User: The target is a DUF4180 domain-containing protein from Bacteroidota.

Target sequence: MRIETHRIGQAKVAEIQAEGLVLTSVEDGLSLLGDLYYQGFDKIILHEENIAPEFFDLKTKLAGEVLQKFVQYRMPLAVVGDFSKYTSKSLRDFIYECNQGRQVNFVQELSSALKDL

Starting nanobody, numbered sequentially along the chain: QVQLVETGGGLVQPGGSLRLSCTASGFTIIGYRMRWVRQAPGKGLEWLSGITGPIGLITYADSVKGRFTISRDNAKNTLYLQMNSLQPDDTAVYFCAAKPILRITSSGTVTGPGYWGQGTQVTVSS

Modelled complex:
């Protein structure tokens, strides 16, 4: 796992880069949040391919528990990937609701994750 | 010399409580993701709870939520596990474990070795 640091204005943004899964549990998500929050990052970017499929199954509560802490700590999170492949109405509605705000965003390209700082 | 030492195990009746301690030497726990893990007789390792880094984000396994409470005292370099409402299936060796936090420096991403204690026995029996 590597962390690429993007500096945009005064903001310091952490992009997680890995060949495998990085977020597989609530502990994984909160550990990344805590480590990067402590080191002064203003936003975290994850790639969909680095997230366990269970995150995108809302019945597992993995997304809810992780994202609640990102909101609580006011740490913006962007997930970069192809979300058009998900057909679950509850997940599509969840993604739509998140994308109406700035705290949690699901975007197709890294550039979109970096624009909104 | 790096060491984690668990204490506070013992025999307790069903419904009872115990408080485990894990004291670290050779490193400061604030720079680590601290965890409690247990191994019941003839079973694999079961992760129970963790507390991460300086800001101290806490997680629990569903099997112990509401009964166990993790905490730490950074000044004493000690991790705690308060265990309430203990049942016979909580009988296990309880381990303290540490994994360094992820650090980002000008030279890249820095990681380090994890550490485990020797464990403390908890037995819940009437």
């Amino acid at each position: 796992m590597r962390i690429e640091t993007h500096r945009i204005g005064q903001a310091k943004v952490a992009e997680i880069q890995a060949e495998g899964l990085v977020l597989t549990s609530v502990e994984d998500g909160l550990s990344l949040l805590g480590d990067l929050y402590y080191q002064g990052f203003d936003k975290i970017i994850l790639h969909e391919e680095n997230i366990a499929p269970e995150f995108f199954d809302l019945k597992t509560k993995l997304a809810g528990e992780v994202l609640q802490k990102f909101v609580q700590y006011r740490m913006p999170l962007a997930v970069v990937g192809d979300f058009s492949k998900y057909t679950s109405k509850s997940l599509r509605d969840f993604i739509y609701e998140c994308n109406q705000g700035r705290q949690v965003n699901f975007v197709q390209e890294l550039s979109s994750a970096l624009k909104d700082l | 010399q790096v060491q984690l030492v668990e204490t506070g195990g013992g025999l307790v009746q069903p419904g009872g409580s115990l408080r485990l301690s894990c004291t670290a030497s050779g490193f400061t726990i604030i720079g680590y993701r601290m965890r409690w893990v247990r191994q019941a007789p003839g079973k694999g390792l079961e992760w129970l709870s963790g507390i991460t880094g300086p800001i101290g984000l806490i997680t629990y396994a569903d099997s112990v939520k509401g009964r166990f409470t993790i905490s730490r005292d950074n000044a004493k370099n000690t991790l705690y596990l308060q265990m309430n409402s203990l049942q016979p299936d909580d009988t296990a060796v309880y381990f303290c474990a540490a994994k360094p936090i992820l650090r980002i420096t000008s030279s890249g991403t820095v990681t380090g070795p994890g550490y485990w204690g020797q464990g403390t026995q908890v037995t819940v029996s009437s």

Reply: The structures and binding outcomes here are all predictions, with no affinity measurements behind them.

User: What does the binder mutation R33→N in CDR1 do?

Reply: The modelled interaction gets stronger, and this variant becomes the reference, the best design so far. Arginine rests against target S31 and forms a salt bridge with target D35. Asparagine instead hydrogen-bonds to D35, and binder T52 also loses its contact with S31. A compact polar side chain may fit against this helix more easily than a long charged one.

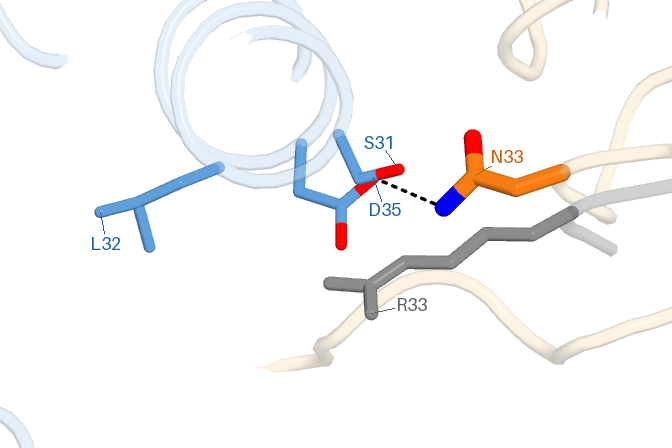
R33→N is shown with the old side chain in gray, the new one in orange, and target S31, L32 and D35 in blue. Dashes in these pictures mark polar contacts in a single prediction; the text follows the consensus of the predictions, so the two can differ.

User: What about L102→G in CDR3?

Reply: It is predicted to bind far worse, so L102 stays. Leucine lies against target M1 and D35 while its backbone hydrogen-bonds to target D35 and Q39. The glycine variant cannot be placed reliably on the target. Losing the side chain and loosening the backbone probably undermine an anchor.

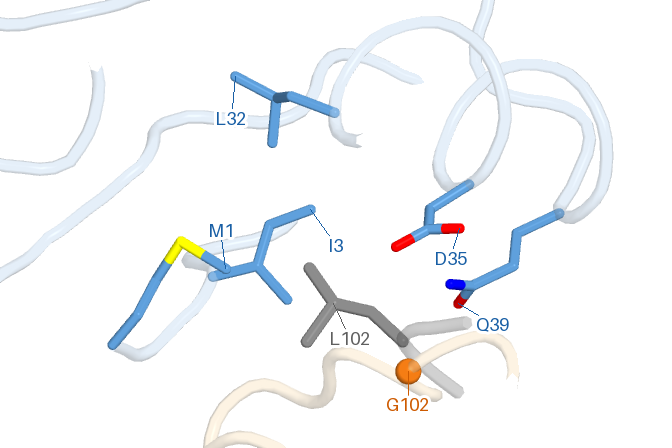
L102→G is shown with target M1, I3, L32, D35 and Q39.

User: And I101→P, next door?

Reply: This underperforms in silico and is dropped. Isoleucine contacts target D35 and Y38, whereas proline only grazes D35. Binder L102 also loses its packing against D35, and binder T59 its contact with target V26. Proline may both cover less surface and constrain the loop awkwardly.

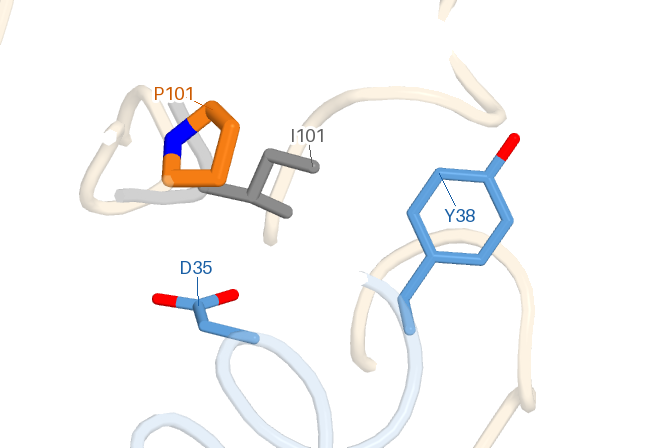
I101→P appears beside target D35 and Y38.

User: How does I101→R + R103→I in CDR3 compare?

Reply: The predicted effect is strongly negative, and neither mutation is kept. R101 still meets target D35 and Y38, position 103 only brushes target Q39 either way, and binder K99 even gains a salt bridge with target D28. These contacts do not explain the decline.

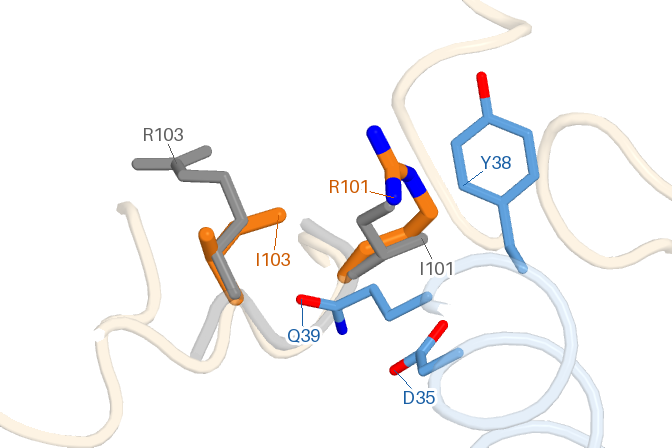
I101→R + R103→I is drawn with target D35, Y38 and Q39.

User: What happens with G31→L in CDR1 and I104→V in CDR3?

Reply: G31→L + I104→V outperforms the reference in silico and replaces it. Glycine has no stable target contact, while leucine reaches target Y38. Valine preserves isoleucine's contacts with target I3 and F41 and its backbone hydrogen bond to target Q39. Covering more of the Y38 ring is a plausible benefit, but this step does not separate the mutations.

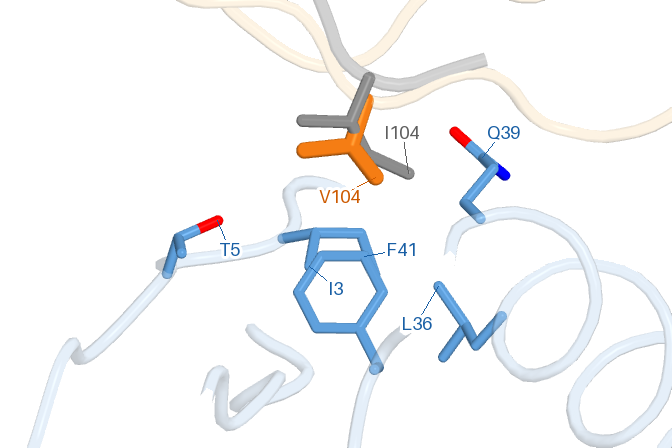
I104→V is shown among target I3, T5, L36, Q39 and F41.

User: What about L31→G + I55→F, across CDR1 and CDR2?

Reply: The modelled interaction gets much weaker, so the reference stands. Glycine gives up the contact with target Y38. I55 nestles against target G34, Y37 and Y73, but phenylalanine retains only Y37, and binder L57 loses target L33. The ring may fit poorly against the helix, though both mutations could contribute.

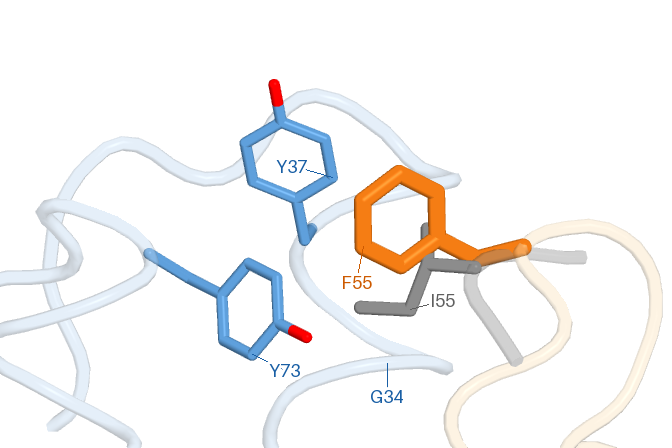
I55→F appears with target G34, Y37 and Y73.

User: And I55→H + T59→Y, both in CDR2?

Reply: This variant is predicted to bind far worse and is set aside. Histidine keeps target G34 and Y37 but loses Y73, while tyrosine keeps target V26 but loses L30. Both rings reach less of the target than the branched residues they replace, suggesting that shape matters more than bulk here.

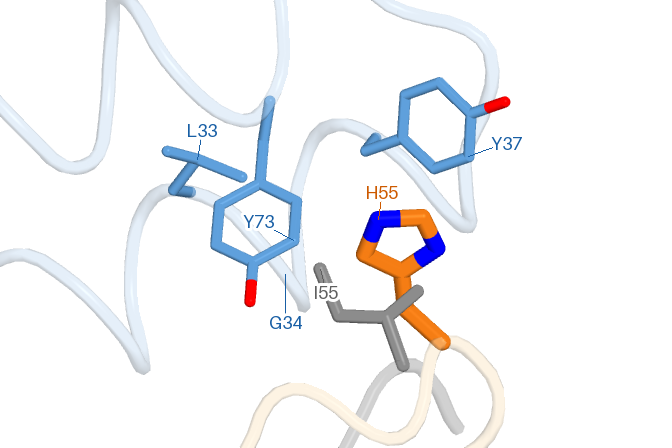
I55→H is drawn with target L33, G34, Y37 and Y73.

User: What does R103→I + V110→P do in CDR3?

Reply: The predicted effect is about neutral, and the reference is unchanged. Position 103 still only skims target Q39, and neither residue at 110 has a lasting target contact. Since R103→I is tolerated here, I101→R is the likelier cause of the decline when those two are paired.

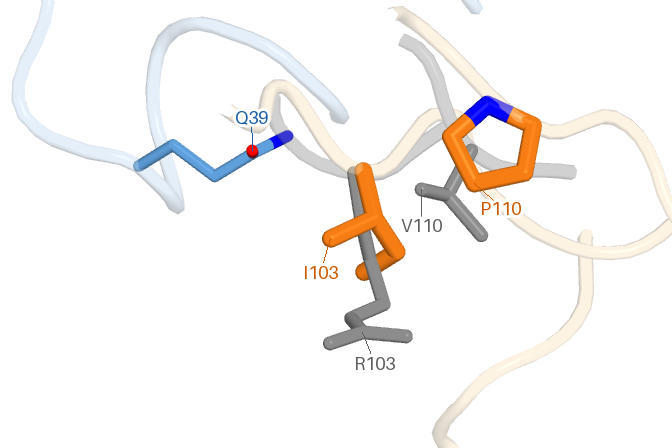
R103→I + V110→P is shown with target Q39.

User: How does R35→Y in the binder's CDR1 fare?

Reply: It underperforms badly in silico, so R35 stays. Arginine forms a salt bridge with target E27, and the tyrosine variant has no dependable modelled position on the target. A neutral ring cannot replace that charge pairing, which is probably an important anchor.

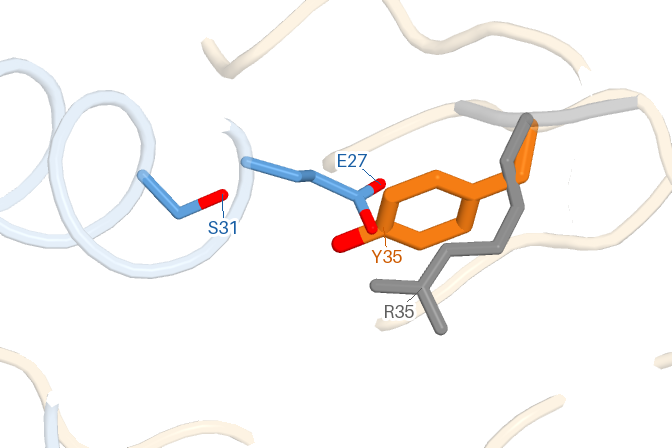
R35→Y is laid onto the earlier design's pose, with target E27 and S31 drawn.

User: What about P54→W + R103→Y, in CDR2 and CDR3?

Reply: The pair is predicted to bind much worse and is not carried forward. Tryptophan contacts target Y38 as proline does, and position 103 remains in glancing contact with target Q39. The contacts leave the result unexplained, although proline may help set the shape of CDR2.

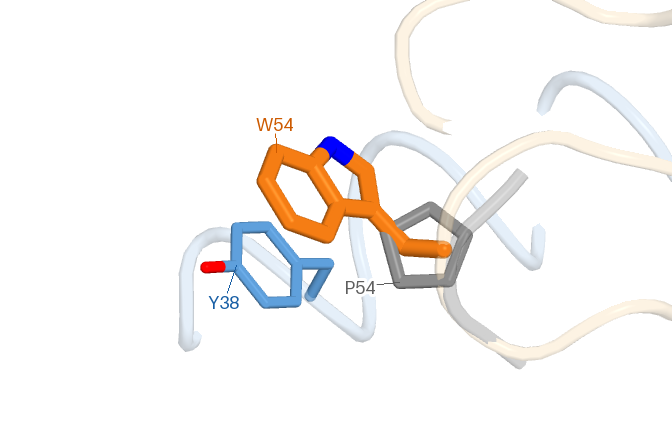
P54→W appears beside target Y38.

User: And T109→E in CDR3?

Reply: The modelled interaction stays about as strong, and the reference keeps T109. Threonine hydrogen-bonds to the backbone of target I3, whereas glutamate lies against target R2. One contact may roughly compensate for the other.

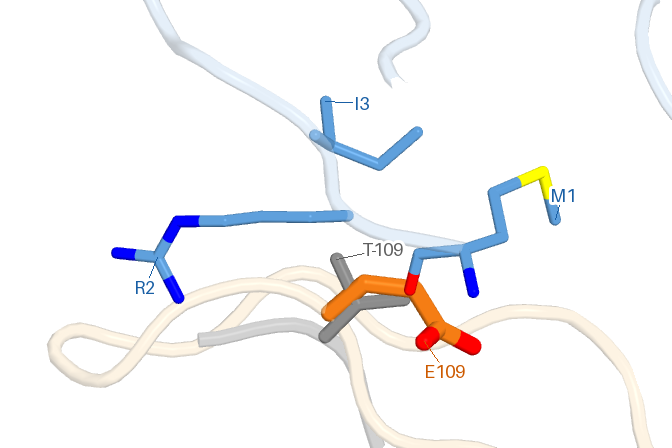
T109→E is drawn with target M1, R2 and I3.

User: What does P54→M do by itself?

Reply: Its predicted effect is negative, so proline remains. Methionine also touches target Y38, but binder L31 loses its contact with that ring. Together with the tryptophan variant, this suggests that compact, rigid proline suits the site in a way that merely reaching Y38 does not reproduce.

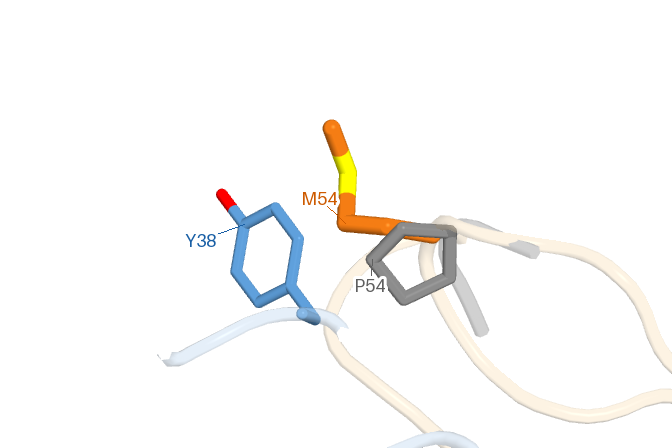
P54→M is shown next to target Y38.

User: How about L57→F + G114→W, in CDR2 and CDR3?

Reply: This variant is predicted to bind better and becomes the reference. Phenylalanine keeps leucine's contacts with target L30, L33 and Y73 and adds K69. Binder T52 regains target S31, and binder T109 picks up target R2. The ring may fill the largely hydrophobic patch more fully. Position 114 has no steady contact before or after, but an indirect contribution cannot be excluded.

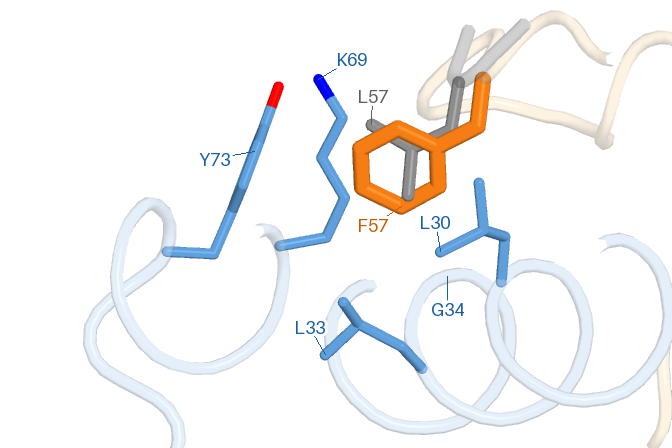
L57→F appears among target L30, L33, G34, K69 and Y73.

User: What comes of T52→Y + F57→W in CDR2?

Reply: The modelled interaction becomes far weaker, and both are dropped. Tyrosine adds target E27 to threonine's L30 and S31 contacts, while tryptophan trades target K69 for G34 and Y37. Binder I55 shifts from target Y73 to Y38, binder L31 loses Y38, and binder framework residue W47 loses its hydrogen bond to E27. The added bulk seems to displace neighboring interactions.

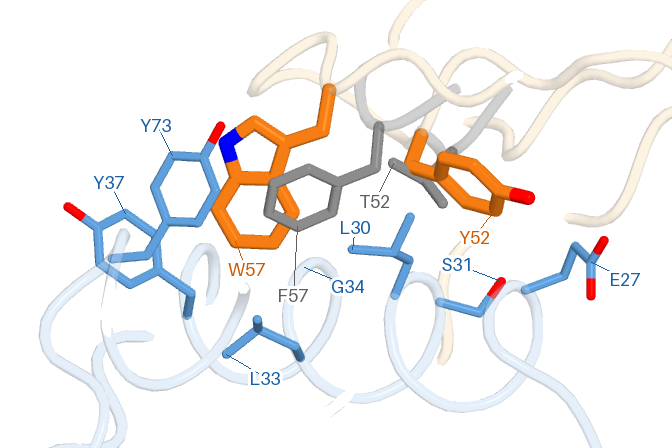
T52→Y + F57→W is shown with target E27, L30, S31, L33, G34, Y37 and Y73.

User: And N33→Y + F57→M?

Reply: In silico it underperforms by a wide margin, leaving the reference in place. Tyrosine gives up asparagine's hydrogen bond to target D35 and instead touches and hydrogen-bonds to target E27. Methionine keeps target L30, L33 and Y73 but misses K69. Binder T52 and T59 lose target S31 and V26, respectively. Either mutation could be responsible.

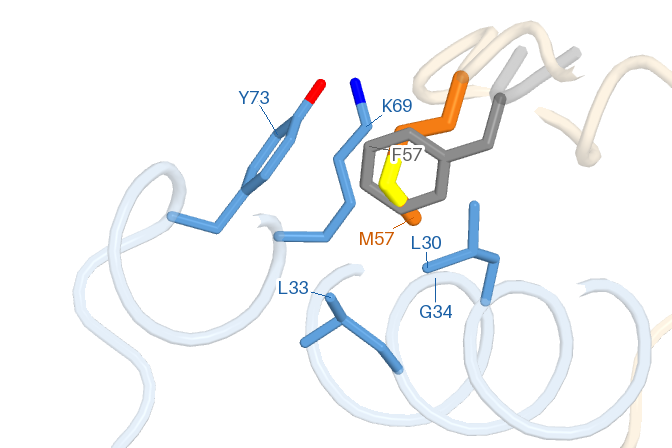
F57→M is drawn with target L30, L33, G34, K69 and Y73.

User: What about R35→Y + T111→R, in CDR1 and CDR3?

Reply: The predicted effect is strongly negative, so neither is kept. Tyrosine rests on target E27 with a hydrogen bond replacing the salt bridge. Position 111, previously without a stable contact, gains a salt bridge to target D35. Meanwhile, binder W47 loses its hydrogen bond to E27, and binder T59 loses target V26. The new charge pair apparently cannot make up for the old one.

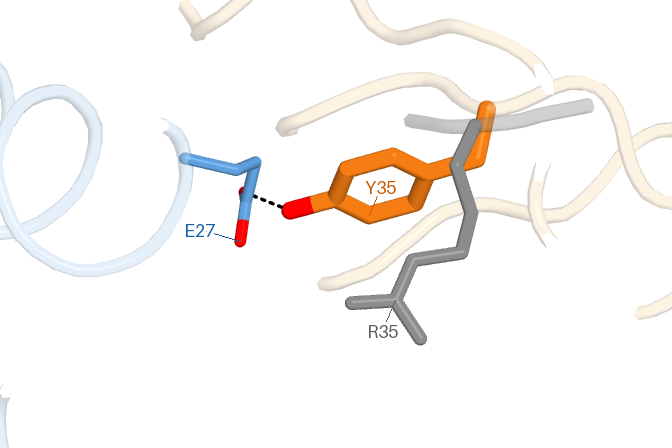
R35→Y appears beside target E27.

User: Which design ranks highest overall?

Reply: The one carrying G31→L + R33→N + L57→F + I104→V + G114→W. It is predicted to bind far better than the start, with a confidently modelled interface.

Its sequence: QVQLVETGGGLVQPGGSLRLSCTASGFTIILYNMRWVRQAPGKGLEWLSGITGPIGFITYADSVKGRFTISRDNAKNTLYLQMNSLQPDDTAVYFCAAKPILRVTSSGTVTGPWYWGQGTQVTVSS

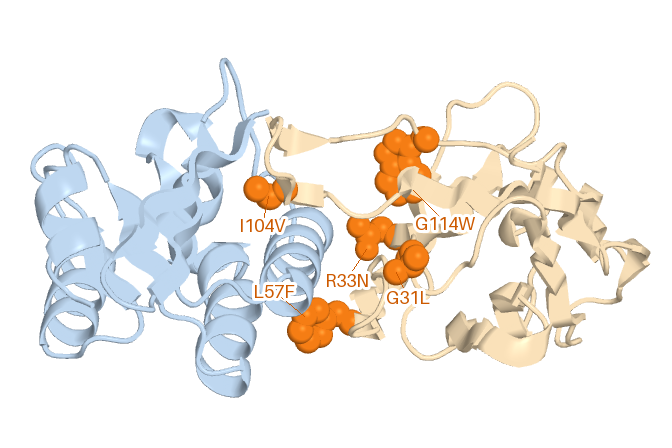
The whole final complex shows the target in pale blue and the binder in pale orange, with side chains that differ from the start as orange spheres.

User: What does this target want from a binder?

Reply: The predictions favor different partners for two acidic target residues. E27 pairs with positively charged binder R35, supported by W47, while D35 suits the small, neutral hydrogen-bond donor N33.

Along the target's helices, they favor closely fitted nonpolar side chains: binder L31, P54 and I101 around target Y38, branched I55 against target G34, Y37 and Y73, and aromatic F57 across target L30, L33, K69 and Y73. Small threonines at binder 52 and 59 complete this surface. In CDR3, L102 and V104 provide aliphatic contacts near the target's N-terminus and backbone hydrogen bonds to target Q39. Several of these preferences rest on paired mutations.

Binder positions 103, 109 and 110 appear to tolerate some change. The predictions argue against removing the R35 charge or the L102 side chain, putting proline or arginine at 101, and replacing P54 with a larger residue. Variants with rings at 33, 52, 55 or 59, or with tryptophan or methionine at 57, are also predicted to bind far worse, though none of those mutations appears alone.